# Design review: a nanobody against bacterial RNA 2',3'-cyclic phosphodiesterase

Target, bacterial RNA 2',3'-cyclic phosphodiesterase: MEGTQLRVFVALEIPDEVREAIRSLIGQLEKNCRGARWAHVEGMHVTLKFIGEVPPERVGRIQAELAAVRSDQPVELSFRDVGFFPNERHPRVFWAGITSTPNLAELATEVERCMESLGIPREQRPFRPHLTLARFKSEEGLERLREALRNFKSLEFGSTRAREFHLYQSQLKPRGAEYTRLATFCFTPVKENPNSIKAGAT

Starting nanobody: QGQLVESGGGLVQPGGSLRLSCADAGDMLNLIYMAWYRQAPGKERELVARIYYSGSIKYADFVKGRFTISRDNAKSTLYLQMNSLKPEDTAMYYCARRDLTSSSGPYWGQGTRVTVSA

A model of the two together, with the target as the first chain:
Amino acid sequence: MEGTQLRVFVALEIPDEVREAIRSLIGQLEKNCRGARWAHVEGMHVTLKFIGEVPPERVGRIQAELAAVRSDQPVELSFRDVGFFPNERHPRVFWAGITSTPNLAELATEVERCMESLGIPREQRPFRPHLTLARFKSEEGLERLREALRNFKSLEFGSTRAREFHLYQSQLKPRGAEYTRLATFCFTPVKENPNSIKAGAT
Amino acid sequence: QGQLVESGGGLVQPGGSLRLSCADAGDMLNLIYMAWYRQAPGKERELVARIYYSGSIKYADFVKGRFTISRDNAKSTLYLQMNSLKPEDTAMYYCARRDLTSSSGPYWGQGTRVTVSA
């Protein structure tokens, strides 16, 4: 099928509790900053690698490489606090922070290596996970936003221990991007319980 | 003590109903969610139902449509309507609230006891 492409990426899920905490924050802030384009929380993920458009016949090879990715321990993520890019004075992006165990960055590096072996270009920017909350088109409402944020000196959106990542397809729809999970990959070791007894072993 | 006070527990026969209430003195500005948890003797505390600031609701699998969580913002009260009660629903039921600024997780009420006895 010439011309058919799937837009795919590799990501960790965020917990529903984290998504709902962010929804609560956005709901409380958005009326105070009309110059911002606020994010749609349903589509939020922790992206490990954006692969881009690929022919459907390449998805199987991508899945095979991803299935080999391992980490000795689960990745611990804490979703906390907020910040601005490039800076607070003249921001373009308002974000929620992510802190993690070092193996998150290691996991992203391993995924990059696997995708590079299939001819997919490496990401040139440093791996800096965050969740975009808003983008600014103007400075309208920024002072009110900063004032509202003084009430939130420490923000806790939640935490998770991730043992798997997913390959997603992204489809642009009239209401925004829709994501379809194509596959799930467990990256931590699974040890069989020594006390397990197989039925029918005779 | 805290800011959460549960009521409405009691003794009920299997198949019966109870309505739990939780008075909450907090405001909506920092709210992430309110929830009901339960703890049977000798077991860990488990989620029953959660209602988020957005109005989104999550139920534990064992609820299977028998319970309904709701919040009356005018009365600052959280409810749990429990129908078709079973003996395994016997537990202490706790109200919980999580705020955006809480670094220690949710805070809890003192609980109200529910006993479902044949």
């Amino acid at each position: 099928m010439e011309g058919t492409q799937l837009r795919v990426f590799v990501a960790l899920e965020i917990p529903d509790e984290v998504r709902e905490a962010i929804r609560s924050l956005i709901g409380q802030l958005e009326k105070n900053c009309r110059g911002a384009r606020w994010a749609h929380v349903e589509g939020m993920h922790v992206t490990l690698k954006f692969i881009g458009e690929v022919p459907p016949e390449r998805v199987g090879r991508i899945q095979a490489e991803l299935a080999a990715v391992r980490s000795d321990q689960p990745v611990e993520l804490s979703f906390r606090d907020v910040g601005f890019f490039p800076n607070e004075r003249h921001p373009r992006v308002f974000w929620a922070g992510i802190t993690s165990t070092p193996n998150l960055a290691e996991l992203a590096t391993e995924v990059e290596r696997c995708m590079e072996s299939l001819g997919i270009p490496r990401e040139q920017r440093p791996f800096r996970p965050h969740l975009t909350l808003a983008r600014f088109k103007s400075e309208e409402g920024l002072e009110r936003l900063r004032e509202a944020l003084r009430n939130f000196k420490s923000l806790e959106f939640g935490s998770t221990r991730a043992r798997e990542f997913h390959l997603y397809q992204s489809q642009l729809k009239p209401r925004g991007a829709e994501y379809t999970r194509l596959a799930t990959f467990c990256f931590t070791p699974v040890k069989e319980n020594p006390n397990s007894i197989k039925a029918g072993a005779t | 003590q805290g800011q959460l006070v549960e009521s409405g527990g009691g003794l009920v026969q299997p198949g019966g109903s109870l309505r739990l209430s939780c008075a909450d003195a907090g405001d909506m500005l920092n709210l992430i969610y309110m929830a009901w948890y339960r703890q049977a003797p000798g077991k860990e505390r488990e989620l029953v139902a959660r209602i988020y600031y957005s109005g989104s609701i999550k139920y534990a699998d064992f609820v299977k449509g028998r319970f309904t969580i709701s919040r009356d913002n005018a009365k600052s009260t959280l409810y749990l309507q429990m129908n078709s009660l079973k003996p395994e629903d016997t537990a202490m039921y706790y109200c919980a609230r999580r705020d955006l600024t809480s670094s220690s997780g949710p805070y809890w009420g003192q609980g109200t006891r529910v006993t479902v006895s044949a």

The site on the target had two parts. A helix presented acidic D16, E17 and E20, followed by A21, R23, S24, L25, G27 and Q28. Beside it ran N151 to F157, mostly loop, offering hydrophobic F152, L155 and F157 and the backbone of E156.

All structures and effects described here came from computational models and were not checked by experiment. Each step mutated the template, meaning the best design up to that point. Numbering is sequential along each chain and follows no antibody scheme.

## CDR2, the target helix and the interface rim

In step 1, Y52L lowered predicted affinity. The binder's Y52, in CDR2, had lain against target E17 and E20, and the leucine variant could not be placed reliably. Leucine may have been a poorer neighbour for these glutamates than a broad ring with a polar hydroxyl.

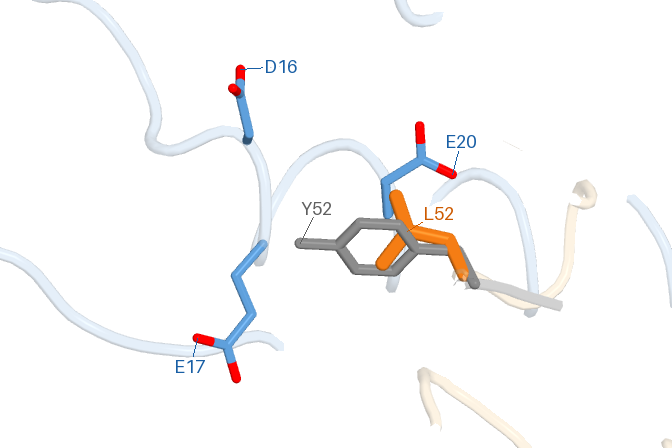
Y52L laid onto the template's pose, with the old side chain gray, the new one orange and target D16, E17 and E20 blue. Each close-up shows one of several predicted models, with close polar atoms joined by dashes; the text goes by what most predictions agree on, which may be fewer bonds.

Step 2 combined M28L, Y53D, S56R and P106A and ranked lower. Binder Y53 had rested on target S24 and Q28, whereas the other mutated residues made little or no contact. No dependable pose emerged. Trading that ring for a short acid near an acidic helix was a plausible cause, though not an isolated one.

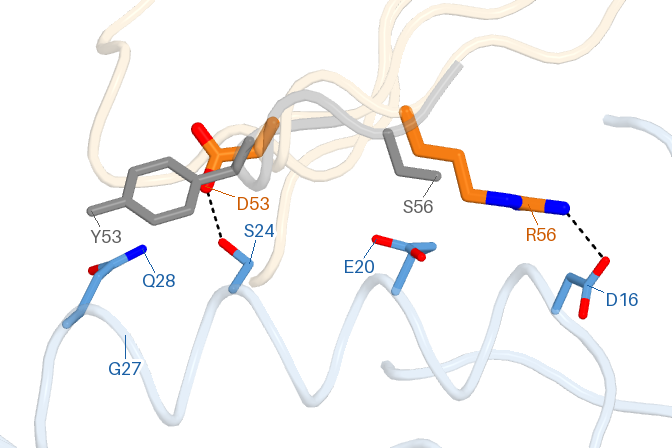
Y53D and S56R beside target D16, E20, S24, G27 and Q28.

With I32P, Y53A, S56R and S102T in step 3, predicted affinity fell sharply. Binder I32 had covered target A21, while S56 and S102 only grazed the site. The new binding mode was uncertain, but alanine removed the ring at 53, and proline could have distorted CDR1.

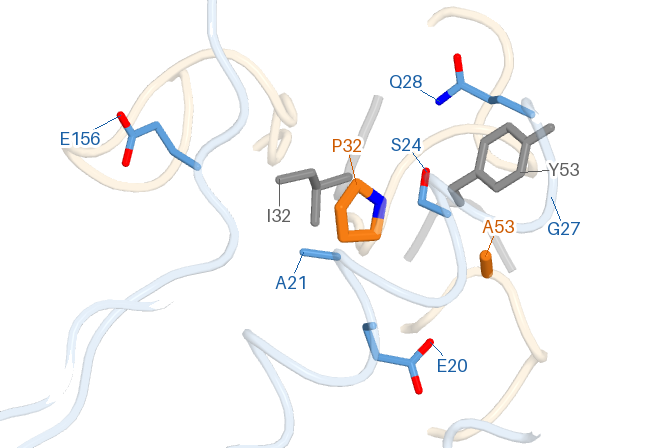
I32P and Y53A with target E20, A21, S24, G27, Q28 and E156.

Step 4, carrying M28T, S54E, I57T and S103T, was predicted to be tolerated, ranking about level with the template, which was kept. Binder S54 had hydrogen-bonded to target E20 and leaned on R23; glutamate held no stable contact. Threonine made none at 28 or 57 either, and at 103 only brushed target E156.

Elsewhere, binder R50 switched its salt bridge from target E17 to E20, and binder I32 gained packing against E20 and S24. Binder Y52 left target E17, and R98 lost its hydrogen bond to the target's E156 backbone. Gains and losses apparently balanced.

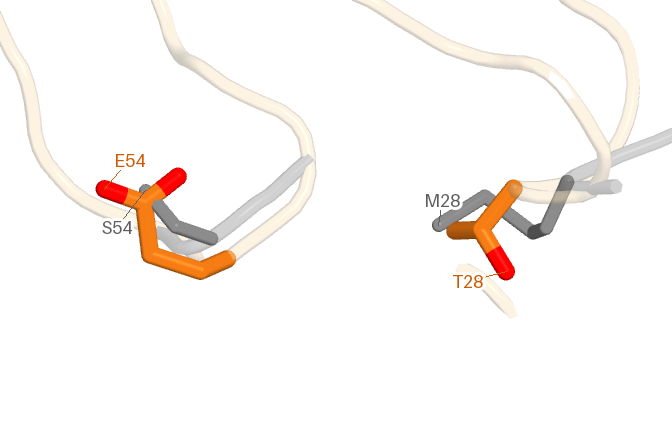
S54E and M28T, with the old binder laid onto the new pose and no target residue near enough to draw.

Step 5 introduced M28S, L29F, Y52T and Y53N, and predicted affinity decreased. Binder M28 and L29 had only skimmed target Q28, while the tyrosines covered the helix from E17 to Q28. Losing both rings was a likely cost, although the variant gave no reliable pose to confirm it.

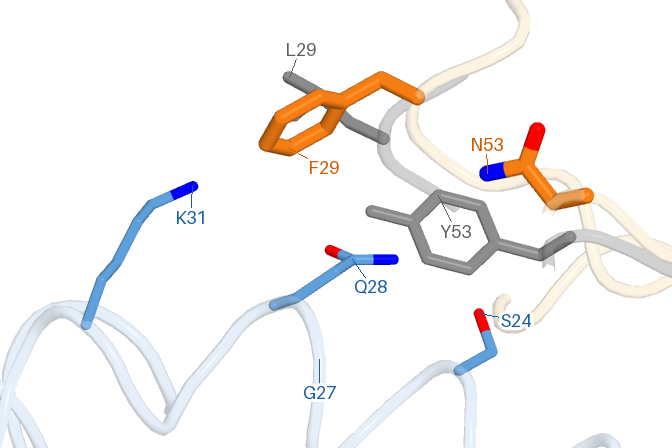
L29F and Y53N near target S24, G27, Q28 and K31.

In step 6, S54E, I57T, S103T and P106D were predicted to be severely damaging. The complex was poorly defined, leaving the fate of binder S54's bond to target E20 and S103's packing on E156 unseen. The first three mutations had been tolerated alongside M28T, so suspicion fell on P106D. Binder P106 had no lasting target contact, and any effect may have come through the shape or charge of CDR3.

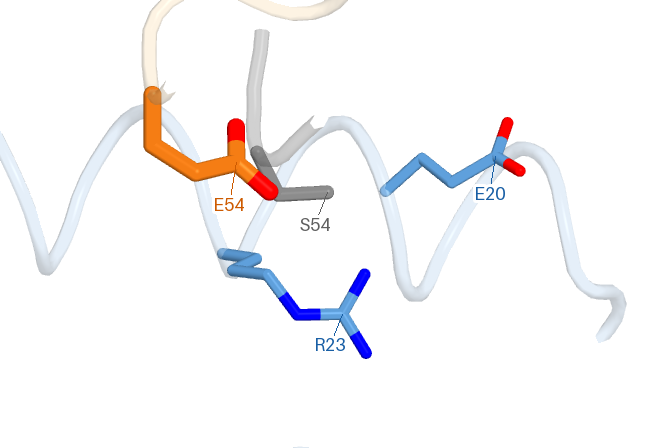
S54E beside target E20 and R23.

## CDR3 at the target loop, CDR1 and CDR2 along the helix

Step 7 brought I32H, Y52N, S56R and T101R and ranked far lower. In the template, binder I32 met target A21, Y52 met E17 and E20, and T101 met F152. Polar or charged replacements might have disrupted this packing, but without a trustworthy pose or single mutants the blame could not be assigned.

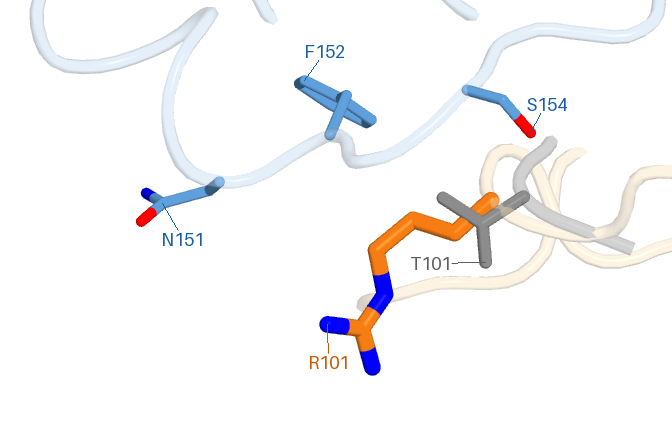
T101R near target N151, F152 and S154.

L29Y, Y52G, R98H and L100D, in step 8, were predicted to weaken binding. Binder L100 had nestled among target A21, L25, F152, L155 and F157, and both its backbone and binder R98 hydrogen-bonded to the target's E156 backbone. The variant found no convincing placement. Burying aspartate in such a hydrophobic pocket would be costly, though the loss of Y52 or R98 could also have mattered.

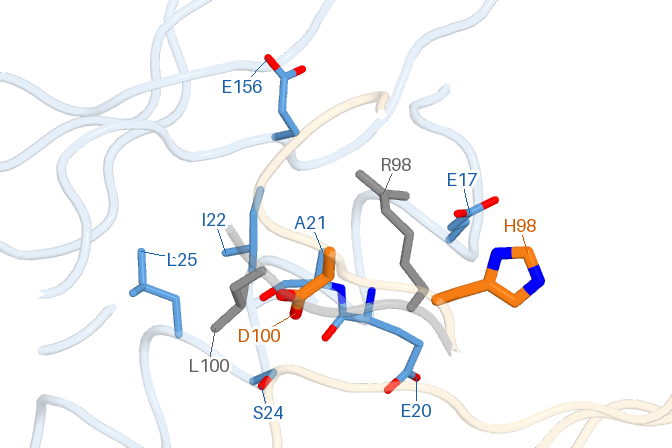
L100D and R98H laid onto the template's pose, with target residues including E17, A21, L25 and E156.

Predicted affinity fell in step 9, with L29G, Y33I, R50L and Y53W. Leucine could not preserve binder R50's salt bridge to target E17, and tryptophan enlarged the ring facing target S24 and Q28. Binder L29 and Y33 had been marginal contacts. The new pose was unreliable and the cause stayed open.

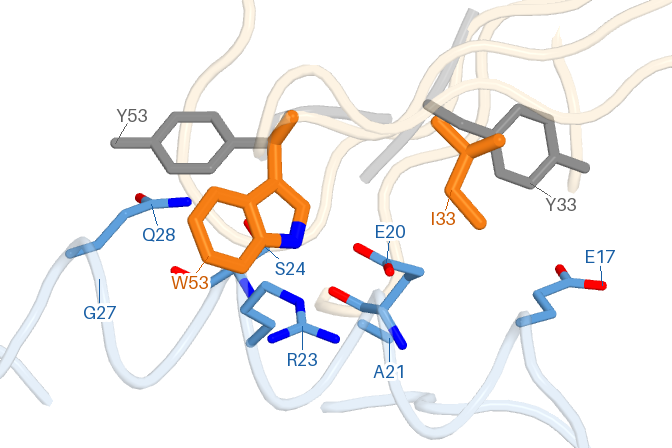
Y53W and Y33I laid onto the template's pose, with target residues including E17, E20, S24 and Q28.

## CDR1 between Q28 and F152

In step 10, N30G raised predicted affinity greatly and became the template. Binder N30 had sat against target F152, whereas glycine made a backbone hydrogen bond to target Q28. Removing the side chain probably let CDR1 settle closer to the helix.

The gain came even though binder R50 lost its salt bridge to target E17, Y52 its packing on E17, and S54 its hydrogen bond to E20. In this template, binder L29 lay against target F152, and R98 paired with target E17.

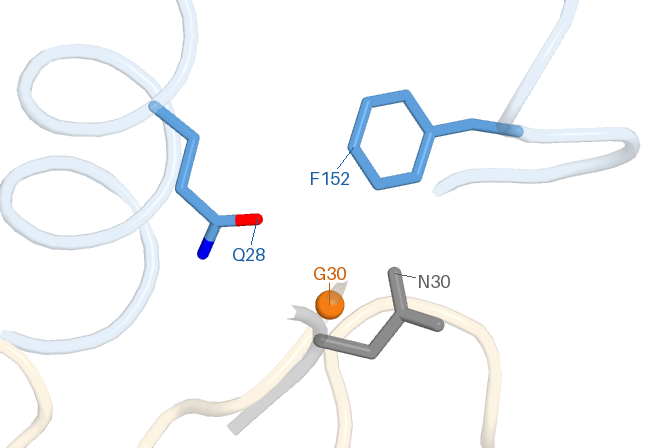
N30G with target Q28 and F152.

## CDR3 and the pocket beside E156

Step 11 added S102Y to the N30G template and ranked lower. Binder S102 had only glanced off target E156, and tyrosine found no consistent partner. The contacts did not explain the decline.

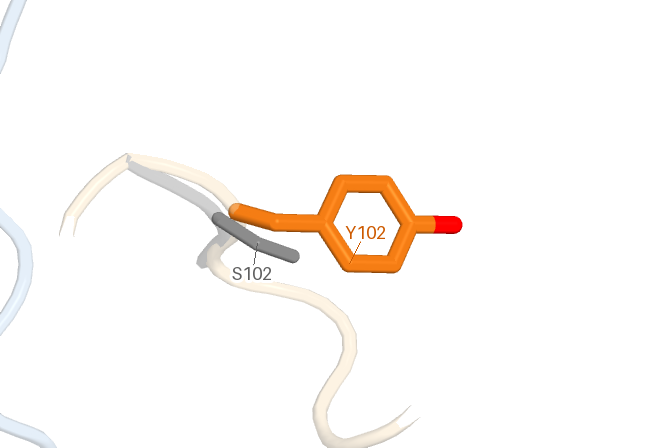
S102Y, with no target residue near enough to draw.

Y33Q, Y53H, L100P and S103H made up step 12, and predicted affinity decreased steeply. Binder Y53 had covered target S24, G27 and Q28, S103 had touched E156, and L100 had filled the pocket. Proline lacks both leucine's reach and a backbone NH, so it may have spoiled the pocket packing and the backbone pairing with target E156. With several mutations and no credible pose, this remained an inference.

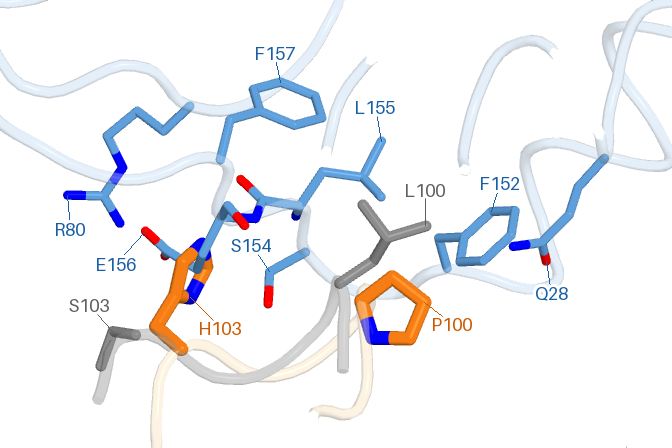
L100P and S103H laid onto the template's pose, with target residues including F152, L155, E156 and F157.

## The acidic patch and the F152 edge

Step 13, with G30A, I32F, S54T and R98K, was predicted to be damaging. Binder A30 kept the backbone bond to target Q28 and touched F152, F32 spread over target E17, E20 and A21, and T54 bonded to E20 and met R23. Binder R50 regained target E17, and T101 regained F152.

However, lysine did not maintain R98's salt bridge to target E17, binder L29 left F152, and L100 lost target L155 and F157. The added surface contacts seemingly failed to compensate for these losses, which included part of the hydrophobic pocket.

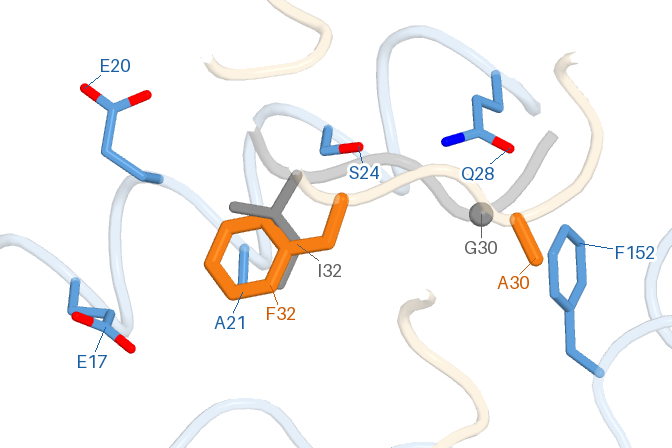
I32F and G30A with target E17, E20, A21, S24, Q28 and F152.

Step 14, with Y53W, S56K, D99L and S104G, was predicted to strengthen binding, and all four mutations entered the template. Binder W53 covered target S24, G27 and Q28 as tyrosine had. K56 formed a salt bridge with target D16 and lay along E20, where serine had held no stable contact. Positions 99 and 104 had no regular partner before or after.

Binder S54 recovered its bond to target E20, R98 its bond to the E156 backbone, and T101 its contact with F152. Binder L31 lost a backbone bond to target Q28, and L100 lost L155. Adding lysine and removing an aspartate plausibly suited this acidic site, but no mutation could be credited alone. Y53W had also appeared in a lower-ranked combination, as had arginine at 56 repeatedly, so neither a larger ring nor a positive charge guaranteed a gain.

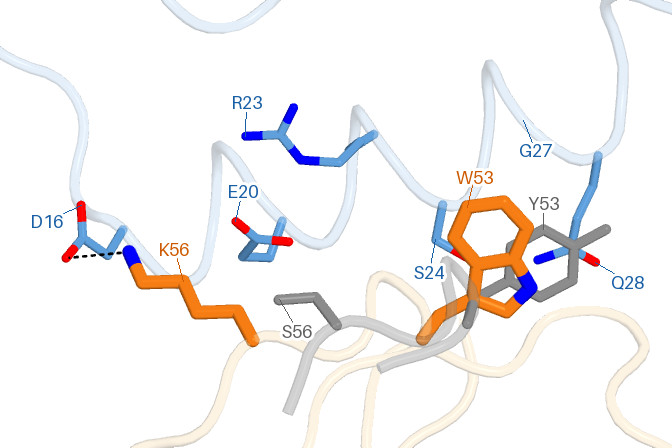
Y53W and S56K with target D16, E20, R23, S24, G27 and Q28.

Step 15 applied L29K, Y52A, T101S and S102T, and predicted affinity fell. Binder L29 and T101 had both pressed on target F152. K29 merely grazed target Q28 and N151, S101 made a backbone hydrogen bond to S154, and position 102 stayed peripheral. Binder A52 still touched target E20, but K56 lost both D16 and E20.

New contacts formed from binder L31 to target Q28, I32 to E20, and R50 to D16. They apparently did not make up for uncovering F152 and disengaging K56.

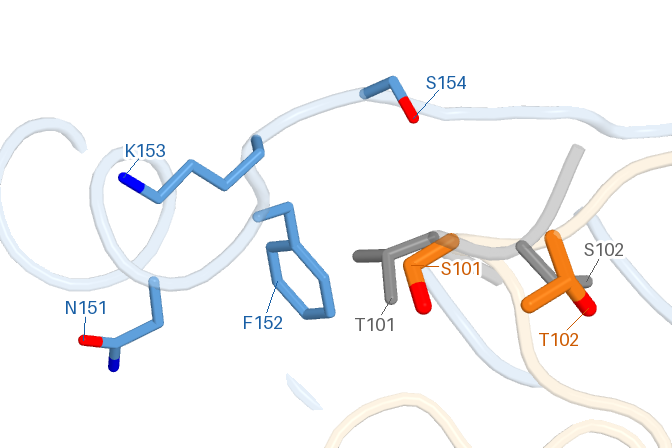
T101S and S102T beside target N151, F152, K153 and S154.

## The whole interface

The best design came from step 14 and carried N30G, Y53W, S56K, D99L and S104G. It ranked far higher than the start, and its interface was predicted with moderate confidence.

Final nanobody: QGQLVESGGGLVQPGGSLRLSCADAGDMLGLIYMAWYRQAPGKERELVARIYWSGKIKYADFVKGRFTISRDNAKSTLYLQMNSLKPEDTAMYYCARRLLTSSGGPYWGQGTRVTVSA

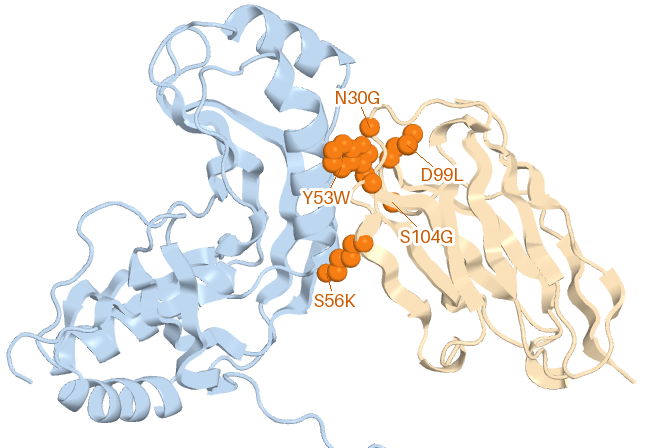
The final complex, with the target pale blue, the binder pale orange and side chains that differ from the start as orange spheres.

The predictions favored a hydrophobic anchor: leucine at binder position 100, seated among target A21, L25, F152 and F157, with its backbone paired to E156. Binder L29 and T101 added cover on F152, and I32 on A21. In CDR1 they favored glycine at 30, the only gain traced to a single mutation, with the backbones of G30 and L31 bonding to target Q28 and S24.

Along the helix, the preferred design had aromatic residues at 52 and 53 and a small hydrogen-bonding side chain at 54, although that bond was dispensable in some variants. Basic R50, K56 and R98 faced target D16 and E17.

The predictions disfavored Y52L and S102Y individually. On the weaker evidence of combined mutations, they also argued against aspartate or proline at 100, small or polar replacements for the ring at 53, replacing I32 or P106, and giving up hydrophobic packing at the pocket and F152 for contacts elsewhere.